Biochemist: The target is D-serine ammonia-lyase from Eubacteriales, with this sequence: MDILDKLKNREEIYCPIKRNKDINLRFNLYDAFLAKKRFERFAPLFMEAFDEIDGPCYYKSDLLKSKLGDELYLKLDSELKVAHSVKARGGFNEVMCKVEDVLKKNNMLDKFNELSLDDIRKIMSEYTIEVSSTGNLGLSIGLCAKAFGFKAKVHMSRDAKDWKKKLLREAGAEVIEYDNDYTYAVKMGRASAEKNPMSYFVDDEMSEKLFLGYAASIFETTEEVEASGMIINSDEPLHVFLPCGVGGAPGGIAFALRSFFRENVRIYFIEPTEYPCMLYSYTIGEAASVNDIGLGGKTVADGLACSVPSKLVFPMLNSLVDGFFTFNDESILRVKKAIEESDKKIVEASSASALLAYEKLGRPKHSVLWITGSNVDK

The starting minibinder is: MKLFYKFIEKVIVAGRSEYLLEFFDFILKKQDKDDDDDDDDDYTDNIDEYFEKFIAKKEKQGTFKGIKIV

Predicted structure:
Amino acid sequence: MDILDKLKNREEIYCPIKRNKDINLRFNLYDAFLAKKRFERFAPLFMEAFDEIDGPCYYKSDLLKSKLGDELYLKLDSELKVAHSVKARGGFNEVMCKVEDVLKKNNMLDKFNELSLDDIRKIMSEYTIEVSSTGNLGLSIGLCAKAFGFKAKVHMSRDAKDWKKKLLREAGAEVIEYDNDYTYAVKMGRASAEKNPMSYFVDDEMSEKLFLGYAASIFETTEEVEASGMIINSDEPLHVFLPCGVGGAPGGIAFALRSFFRENVRIYFIEPTEYPCMLYSYTIGEAASVNDIGLGGKTVADGLACSVPSKLVFPMLNSLVDGFFTFNDESILRVKKAIEESDKKIVEASSASALLAYEKLGRPKHSVLWITGSNVDK
Amino acid sequence: MKLFYKFIEKVIVAGRSEYLLEFFDFILKKQDKDDDDDDDDDYTDNIDEYFEKFIAKKEKQGTFKGIKIV
């Protein structure tokens, strides 16, 4: 039974990739470094804008040794401030880049360090940031945009959770709800932004700024790997397990990991059996919708419920990843419970799926599960 | 990028990834001093040249403890 037949049958899959080692990517580690410097540059503004942010290292997450394995670690992006998800990395960099672009357009970027948060808010108040999302990206961008004084419009499909809508509205963002799916919300969000020359639409499928925000995580991650005592080499490589929805976050992280570790890392994308959009697209050789093969229903891994992969990341897959895994909801829920009980950490189902891949691969020495969010409902 | 890749491998083995940050800070400071729009610079094509300048500076300072760079 070939991979396409297994995908159509919602079977759990491990699909290794024969990786293309000729690395000619659009970006380099220096591009990620510039994003890291941006997080540092904005730190005083974030500390002033958000009570939750108590120091200049707000953009970093911990690497926790897991009780569920020998030399198994959790990268806790679920504990990133404000958005409590990996989407803080991409989303914040996108908004920060827009602040810088506006200041540059107004000949004020050179004076960045002289501008107060109130000065920033006054200037940004003329501009709108729009995003379409059912999840953590909309929360990340909406909260950050409002904090810096933008008008914010978050276009949400019928699947968006009420607590996220409430939090965005309390921050002053306009939440526009649709009775339709994510694809419709994206279409309407793009059309909304096109009508207003002062509006900027954040494109989850194409944004280089989201991508580089995720990639910037490499610099703290390498420090944490070193501090944990892991000795990484080609005989004992680092194994990194990345939950994958549209693919922007795992793509940016994978790009940076590959660029730094080269052949001393093994990188795996994990998808739910209902939304294997990367593996399906890889199998047929083009970015395509899982709806074309009768998939796209409900999954407990709602943060991964994306029918079409990132058009930015998909062409890079052969350079970045070593394989794909798909898992069903029953498997995911079982390991979600195991992580929460053993490591005493709240994890969303999307994040927990990474543990299944680690186990299926034989529990390899030096493994990191990227815990992308908590999805905690107040 | 042959010298840069050798540097990265030594950084990984030594567990001293902070030296990559020092190198990137060196690149950033050099670009700031030029104070020109350098959109046409390809960092990939020039990275070994930047690295050679960085190492020459560090050899004068004697600051790379525990890493044999070349």

Structural biologist: All structures and binding changes here are computed predictions, not laboratory measurements.

Biochemist: Can I order the binder with Ile8→Asn/Leu20→Met/Phe24→Lys/Ile27→Phe without worrying about losing binding?

Structural biologist: No, predicted binding drops sharply. In the starting design, our baseline, Ile8 in helix 1 and Leu20 in helix 2 rest against target Phe260, while Ile27 meets target Tyr30. Binder Phe24 nestles among target Leu29, Tyr30, Phe33 and Phe219. This candidate cannot be placed reliably, but a charged lysine plausibly suits that hydrophobic patch poorly.

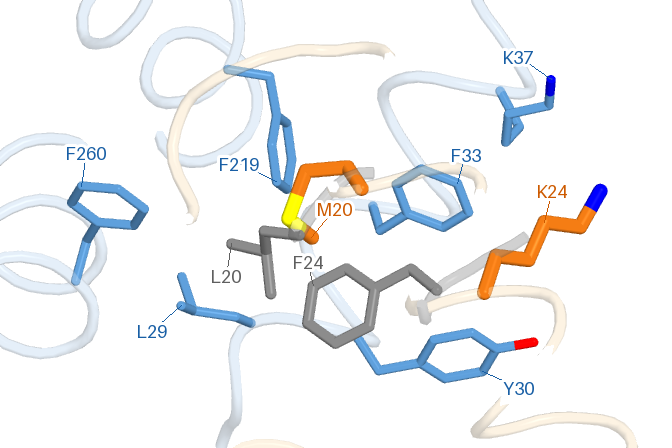
Binder Phe24→Lys/Leu20→Met, with old side chains in gray, new ones in orange, and target residues including Phe33, Phe219 and Phe260 in blue. Dashes in these pictures mark polar contacts in a single prediction; the text follows the consensus of the predictions, so the two can differ.

Biochemist: What is the expected affinity change for Glu9→Pro/Phe24→Tyr?

Structural biologist: A large predicted decrease. Baseline Glu9 hydrogen-bonds to target Asn264, but the new contacts are too uncertain to describe. Proline may disrupt helix 1, and tyrosine may bury a hydroxyl in the target's aromatic patch.

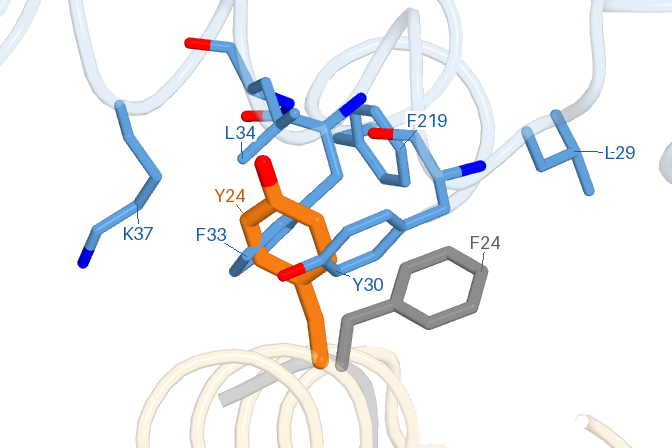
Binder Phe24→Tyr, overlaid on the baseline pose, with target Leu29, Tyr30, Phe33 and Phe219.

Biochemist: Summarise the binding consequence of Tyr5→Gln/Ile12→Asn.

Structural biologist: Essentially unaltered predicted binding, so the baseline stays. In helix 1, Gln5 only grazes target Arg262, where tyrosine packs. Asn12 gives up isoleucine's contact with target Ile232, but stays against target Phe260 and Phe261 and hydrogen-bonds to the Phe260 backbone. Binder Glu9 loses its hydrogen bond, while Tyr43 gains one to target Asp31, so gains may offset losses.

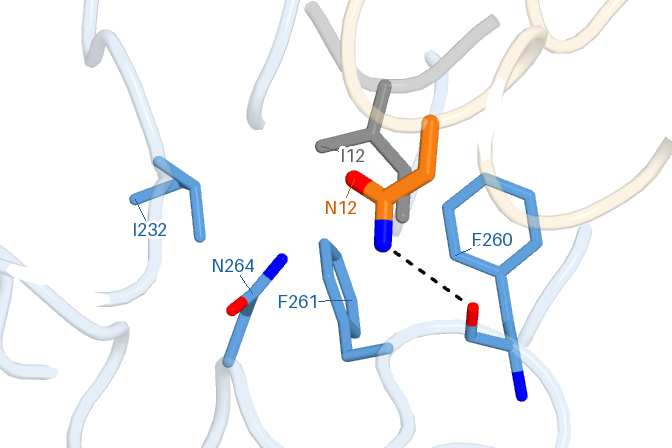
Binder Ile12→Asn with target Ile232, Phe260, Phe261 and Asn264.

Biochemist: Can I order Ile8→Met/Ser17→His/Phe24→Trp/Gln31→Ser and expect to keep binding?

Structural biologist: No, binding is predicted to fall steeply. In the baseline's helix 2, Ser17 hydrogen-bonds to target Thr222 and Glu226, and Gln31 to target Tyr30. Histidine and tryptophan may be too bulky for their sites, though without a dependable pose that is conjecture.

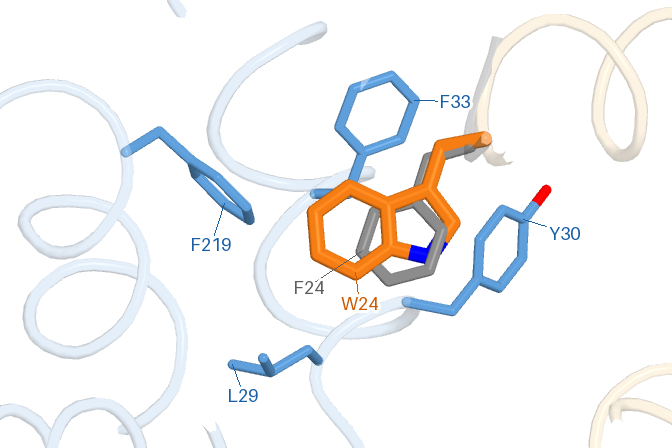
Binder Phe24→Trp with target Leu29, Tyr30, Phe33 and Phe219.

Biochemist: What affinity change is expected for Tyr5→Leu/Ile12→Met/Ser17→His/Phe24→Ala?

Structural biologist: A large computed decrease, with no trustworthy placement on the target. Alanine would leave the space of binder Phe24 mostly empty, and histidine may not reproduce serine's hydrogen bonds. No mutation can be blamed individually.

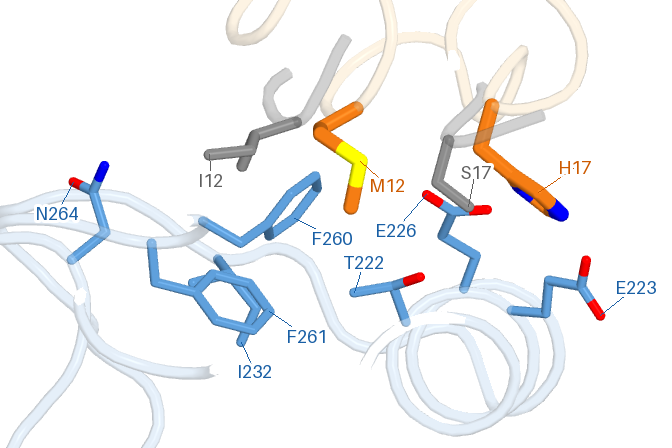
Binder Ser17→His/Ile12→Met, overlaid on the baseline pose, with target Thr222, Glu226, Ile232 and Phe260.

Biochemist: Sum up what Leu21→Ile/Gln31→Asn means for binding.

Structural biologist: Little predicted change, and neither mutation is kept. In helix 2, Leu21 touches target Phe33, Lys36 and Phe219, whereas isoleucine retains only Phe219. The shorter Asn31 hardly reaches target Tyr30, which loses its hydrogen bonds to that position and to the backbone of binder Leu28. Those contacts appear dispensable here.

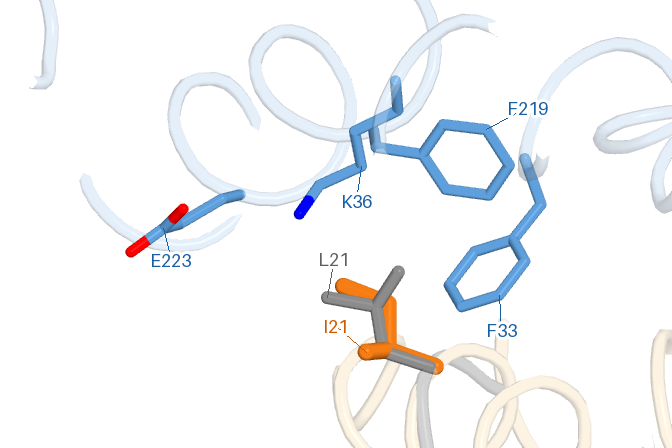
Binder Leu21→Ile with target Phe33, Lys36 and Phe219.

Biochemist: Could I order Ser17→Asn/Asp25→Met without sacrificing binding?

Structural biologist: No, modelled binding is much weaker. These helix 2 mutations replace the hydrogen-bonding serine and remove the charge that pairs Asp25 with target Lys37. Either could matter, since the candidate's position on the target is unresolved.

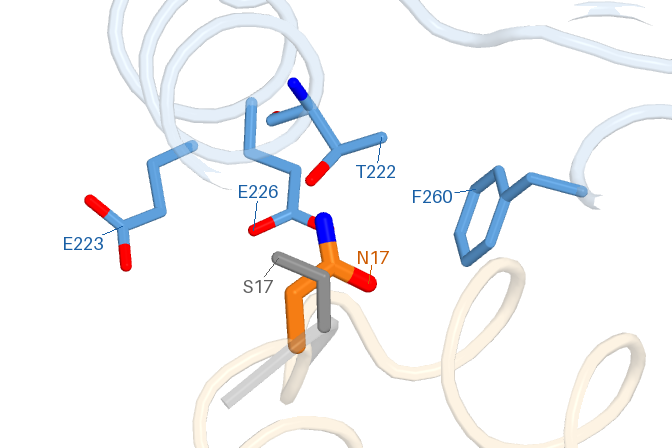
Binder Ser17→Asn, overlaid on the baseline pose, with target Thr222, Glu223 and Glu226.

Biochemist: How is affinity expected to change with Tyr5→Glu/Gly15→Pro/Ser17→Leu/Leu20→Tyr?

Structural biologist: It is predicted to decrease greatly. Glu5 forms a salt bridge with target Arg262, while Pro15 loses the loop glycine's faint contact with target Glu226. Leu17 trades serine's hydrogen bonds for packing against target Phe219, Glu223 and Phe260, and Tyr20 reaches target Leu29 as well as Phe260. Binder Ile8, Glu9 and Val11 lose their contacts, suggesting that the added bulk or the proline displaces helix 1.

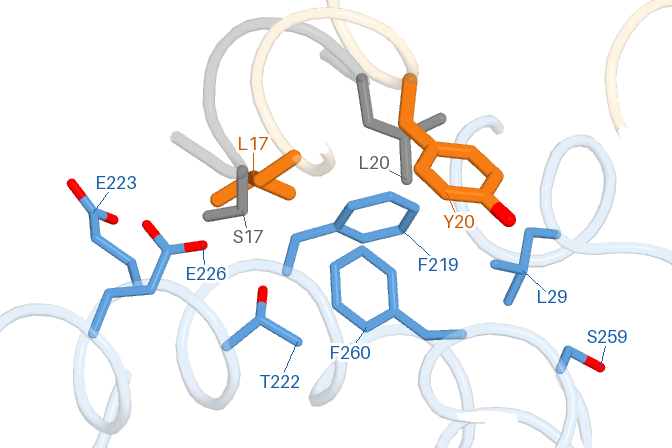
Binder Ser17→Leu/Leu20→Tyr with target Leu29, Phe219, Glu223 and Phe260.

Biochemist: Summarise the effect of Ile8→Leu/Asp35→Gly/Asp40→Ser/Thr44→Phe on binding.

Structural biologist: Enhanced predicted binding, making this the baseline. Leu8 keeps isoleucine's contact with target Phe260. In helix 3, Phe44 lies against target Asn28, which threonine only brushes. Loop position 35 and helix position 40 make no stable contact before or after. Added packing or a less crowded run of negative charges may help, although binder Tyr43 leaves target Tyr30 and binder Asp41 nears the similarly charged target Asp31.

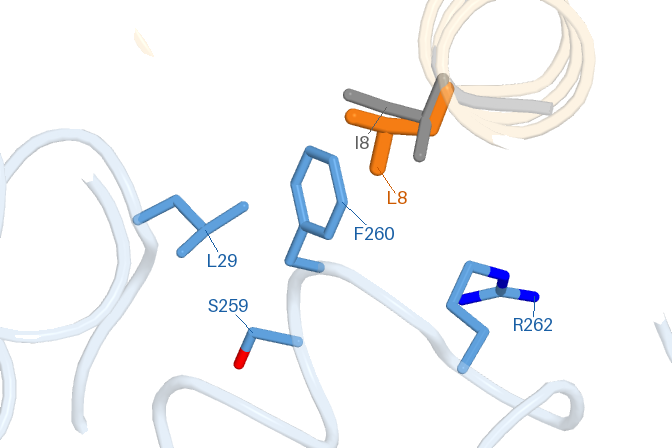
Binder Ile8→Leu with target Ser259, Phe260 and Arg262.

Biochemist: Can I add Val11→Ile/Leu21→Ile/Tyr43→Val/Phe51→Ala without losing binding?

Structural biologist: Yes, binding is predicted to improve, and this becomes the baseline. Ile11 keeps valine's contact with target Phe260, and Ile21 again retains only target Phe219. In helix 3, Val43 restores packing with target Tyr30, while position 51 stays off the interface. Binder Leu20 and Asp25 gain contacts with target Phe219 and Phe33 respectively, and the Ser40 backbone hydrogen-bonds to target Asn28. The helices may simply sit better together.

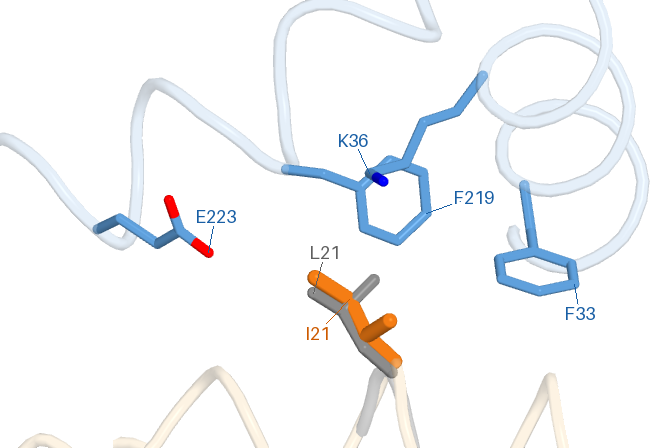
Binder Leu21→Ile with target Phe33, Lys36, Phe219 and Glu223.

Biochemist: What is the expected affinity change for Leu28→Met/Asp36→Leu?

Structural biologist: A predicted increase, so both join the baseline. In helix 2, Leu28 by now touches only target Phe33, while flexible methionine also reaches Lys37. In the loop, Leu36 settles against target Arg41 and Leu109, where aspartate has no lasting contact. Binder Asp37 gains a salt bridge to target Lys104, and binder Asp38 replaces Gln31 in hydrogen-bonding to target Tyr30. Leucine may anchor the loop, but its effect is not isolated.

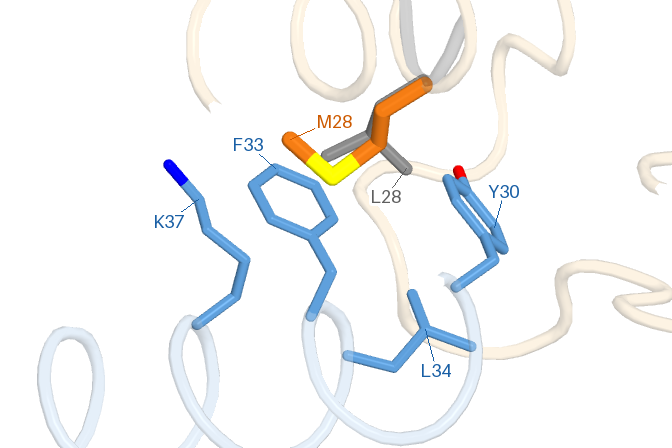
Binder Leu28→Met with target Tyr30, Phe33, Leu34 and Lys37.

Biochemist: Give me the binding consequence of Glu9→Lys/Ile12→Val/Val13→Thr/Leu20→Arg.

Structural biologist: Greatly reduced predicted binding. Lys9 loses the hydrogen bond to target Asn264, the smaller Val12 loses target Ile232, and position 13 remains marginal. Arg20 hydrogen-bonds to target Thr222 and keeps Phe260 but abandons Phe219, and its charge may be unwelcome between those rings. Binder Ile11 also comes off target Phe260, and the loop lets go of target Arg41 and Lys104.

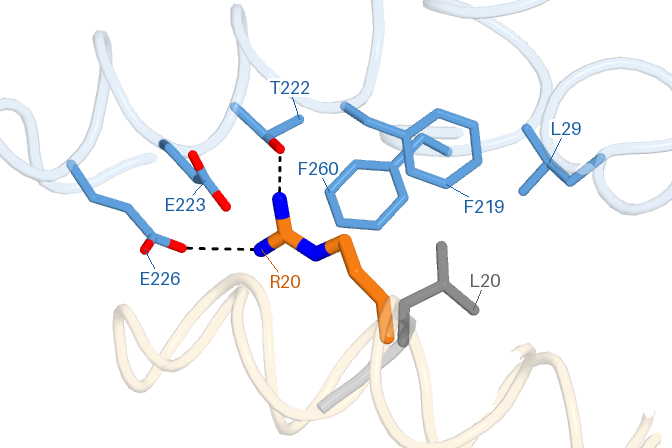
Binder Leu20→Arg with target Phe219, Thr222 and Phe260.

Biochemist: Can I order Leu8→Tyr/Ile21→Val/Phe24→Leu/Leu36→Lys without worrying about binding?

Structural biologist: No, a large drop is predicted. Leu24 loses phenylalanine's contact with target Leu29, and Lys36 loses leucine's hold on target Arg41 and Leu109, perhaps through charge repulsion. Val21 still meets target Phe219. Tyr8 adds hydrogen bonds to the backbone of target Ser259 and Phe260, and Gln31 regains target Tyr30. However, binder Glu9, Ile11 and Ile12 all shed contacts, so the tyrosine may push helix 1 aside.

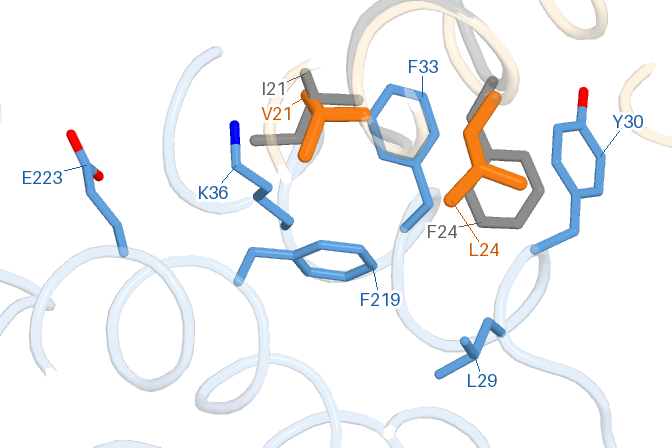
Binder Phe24→Leu/Ile21→Val with target Leu29, Tyr30, Phe33 and Phe219.

Biochemist: Which design comes out best overall?

Structural biologist: The one carrying Ile8→Leu/Val11→Ile/Leu21→Ile/Leu28→Met/Asp35→Gly/Asp36→Leu/Asp40→Ser/Tyr43→Val/Thr44→Phe/Phe51→Ala. Its predicted binding is far better than the starting design's, and its interface is confidently modelled.

Its sequence is: MKLFYKFLEKIIVAGRSEYLIEFFDFIMKKQDKDGLDDDSDDVFDNIDEYAEKFIAKKEKQGTFKGIKIV

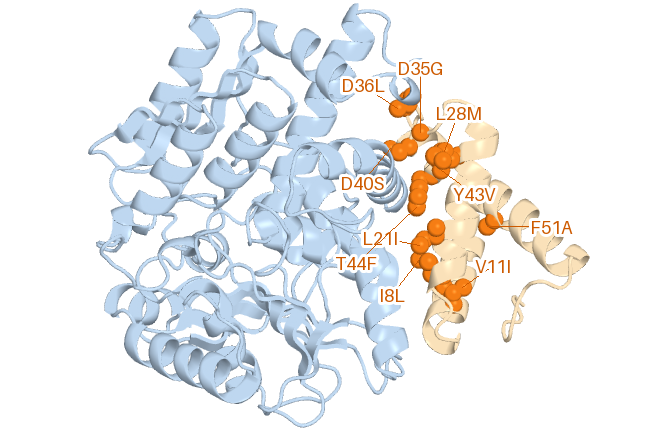
The final complex, with the target in pale blue, the binder in pale orange, and side chains that differ from the start as orange spheres.

Biochemist: So what does this target want from a binder?

Structural biologist: The predictions favor aliphatic side chains at binder positions 8, 11, 12, 20 and 21, covering target Phe260 and Phe219, although position 12 can tolerate asparagine. They favor Phe24 in the patch around target Tyr30 and Phe33, a small, hydrogen-bonding Ser17 beside target Thr222 and Glu226, and Asp25 opposite target Lys37. The preferred interface extends through hydrophobic Met28, Leu36, Val43 and Phe44 on the binder, with its acidic Asp37 and Asp38 engaging target Lys104 and Tyr30.

They argue against replacing binder Ser17, Leu20 or Phe24, putting charge into the hydrophobic patches, or gaining a local contact at the expense of helix 1's packing. Because every candidate combines mutations, these individual preferences remain inferences.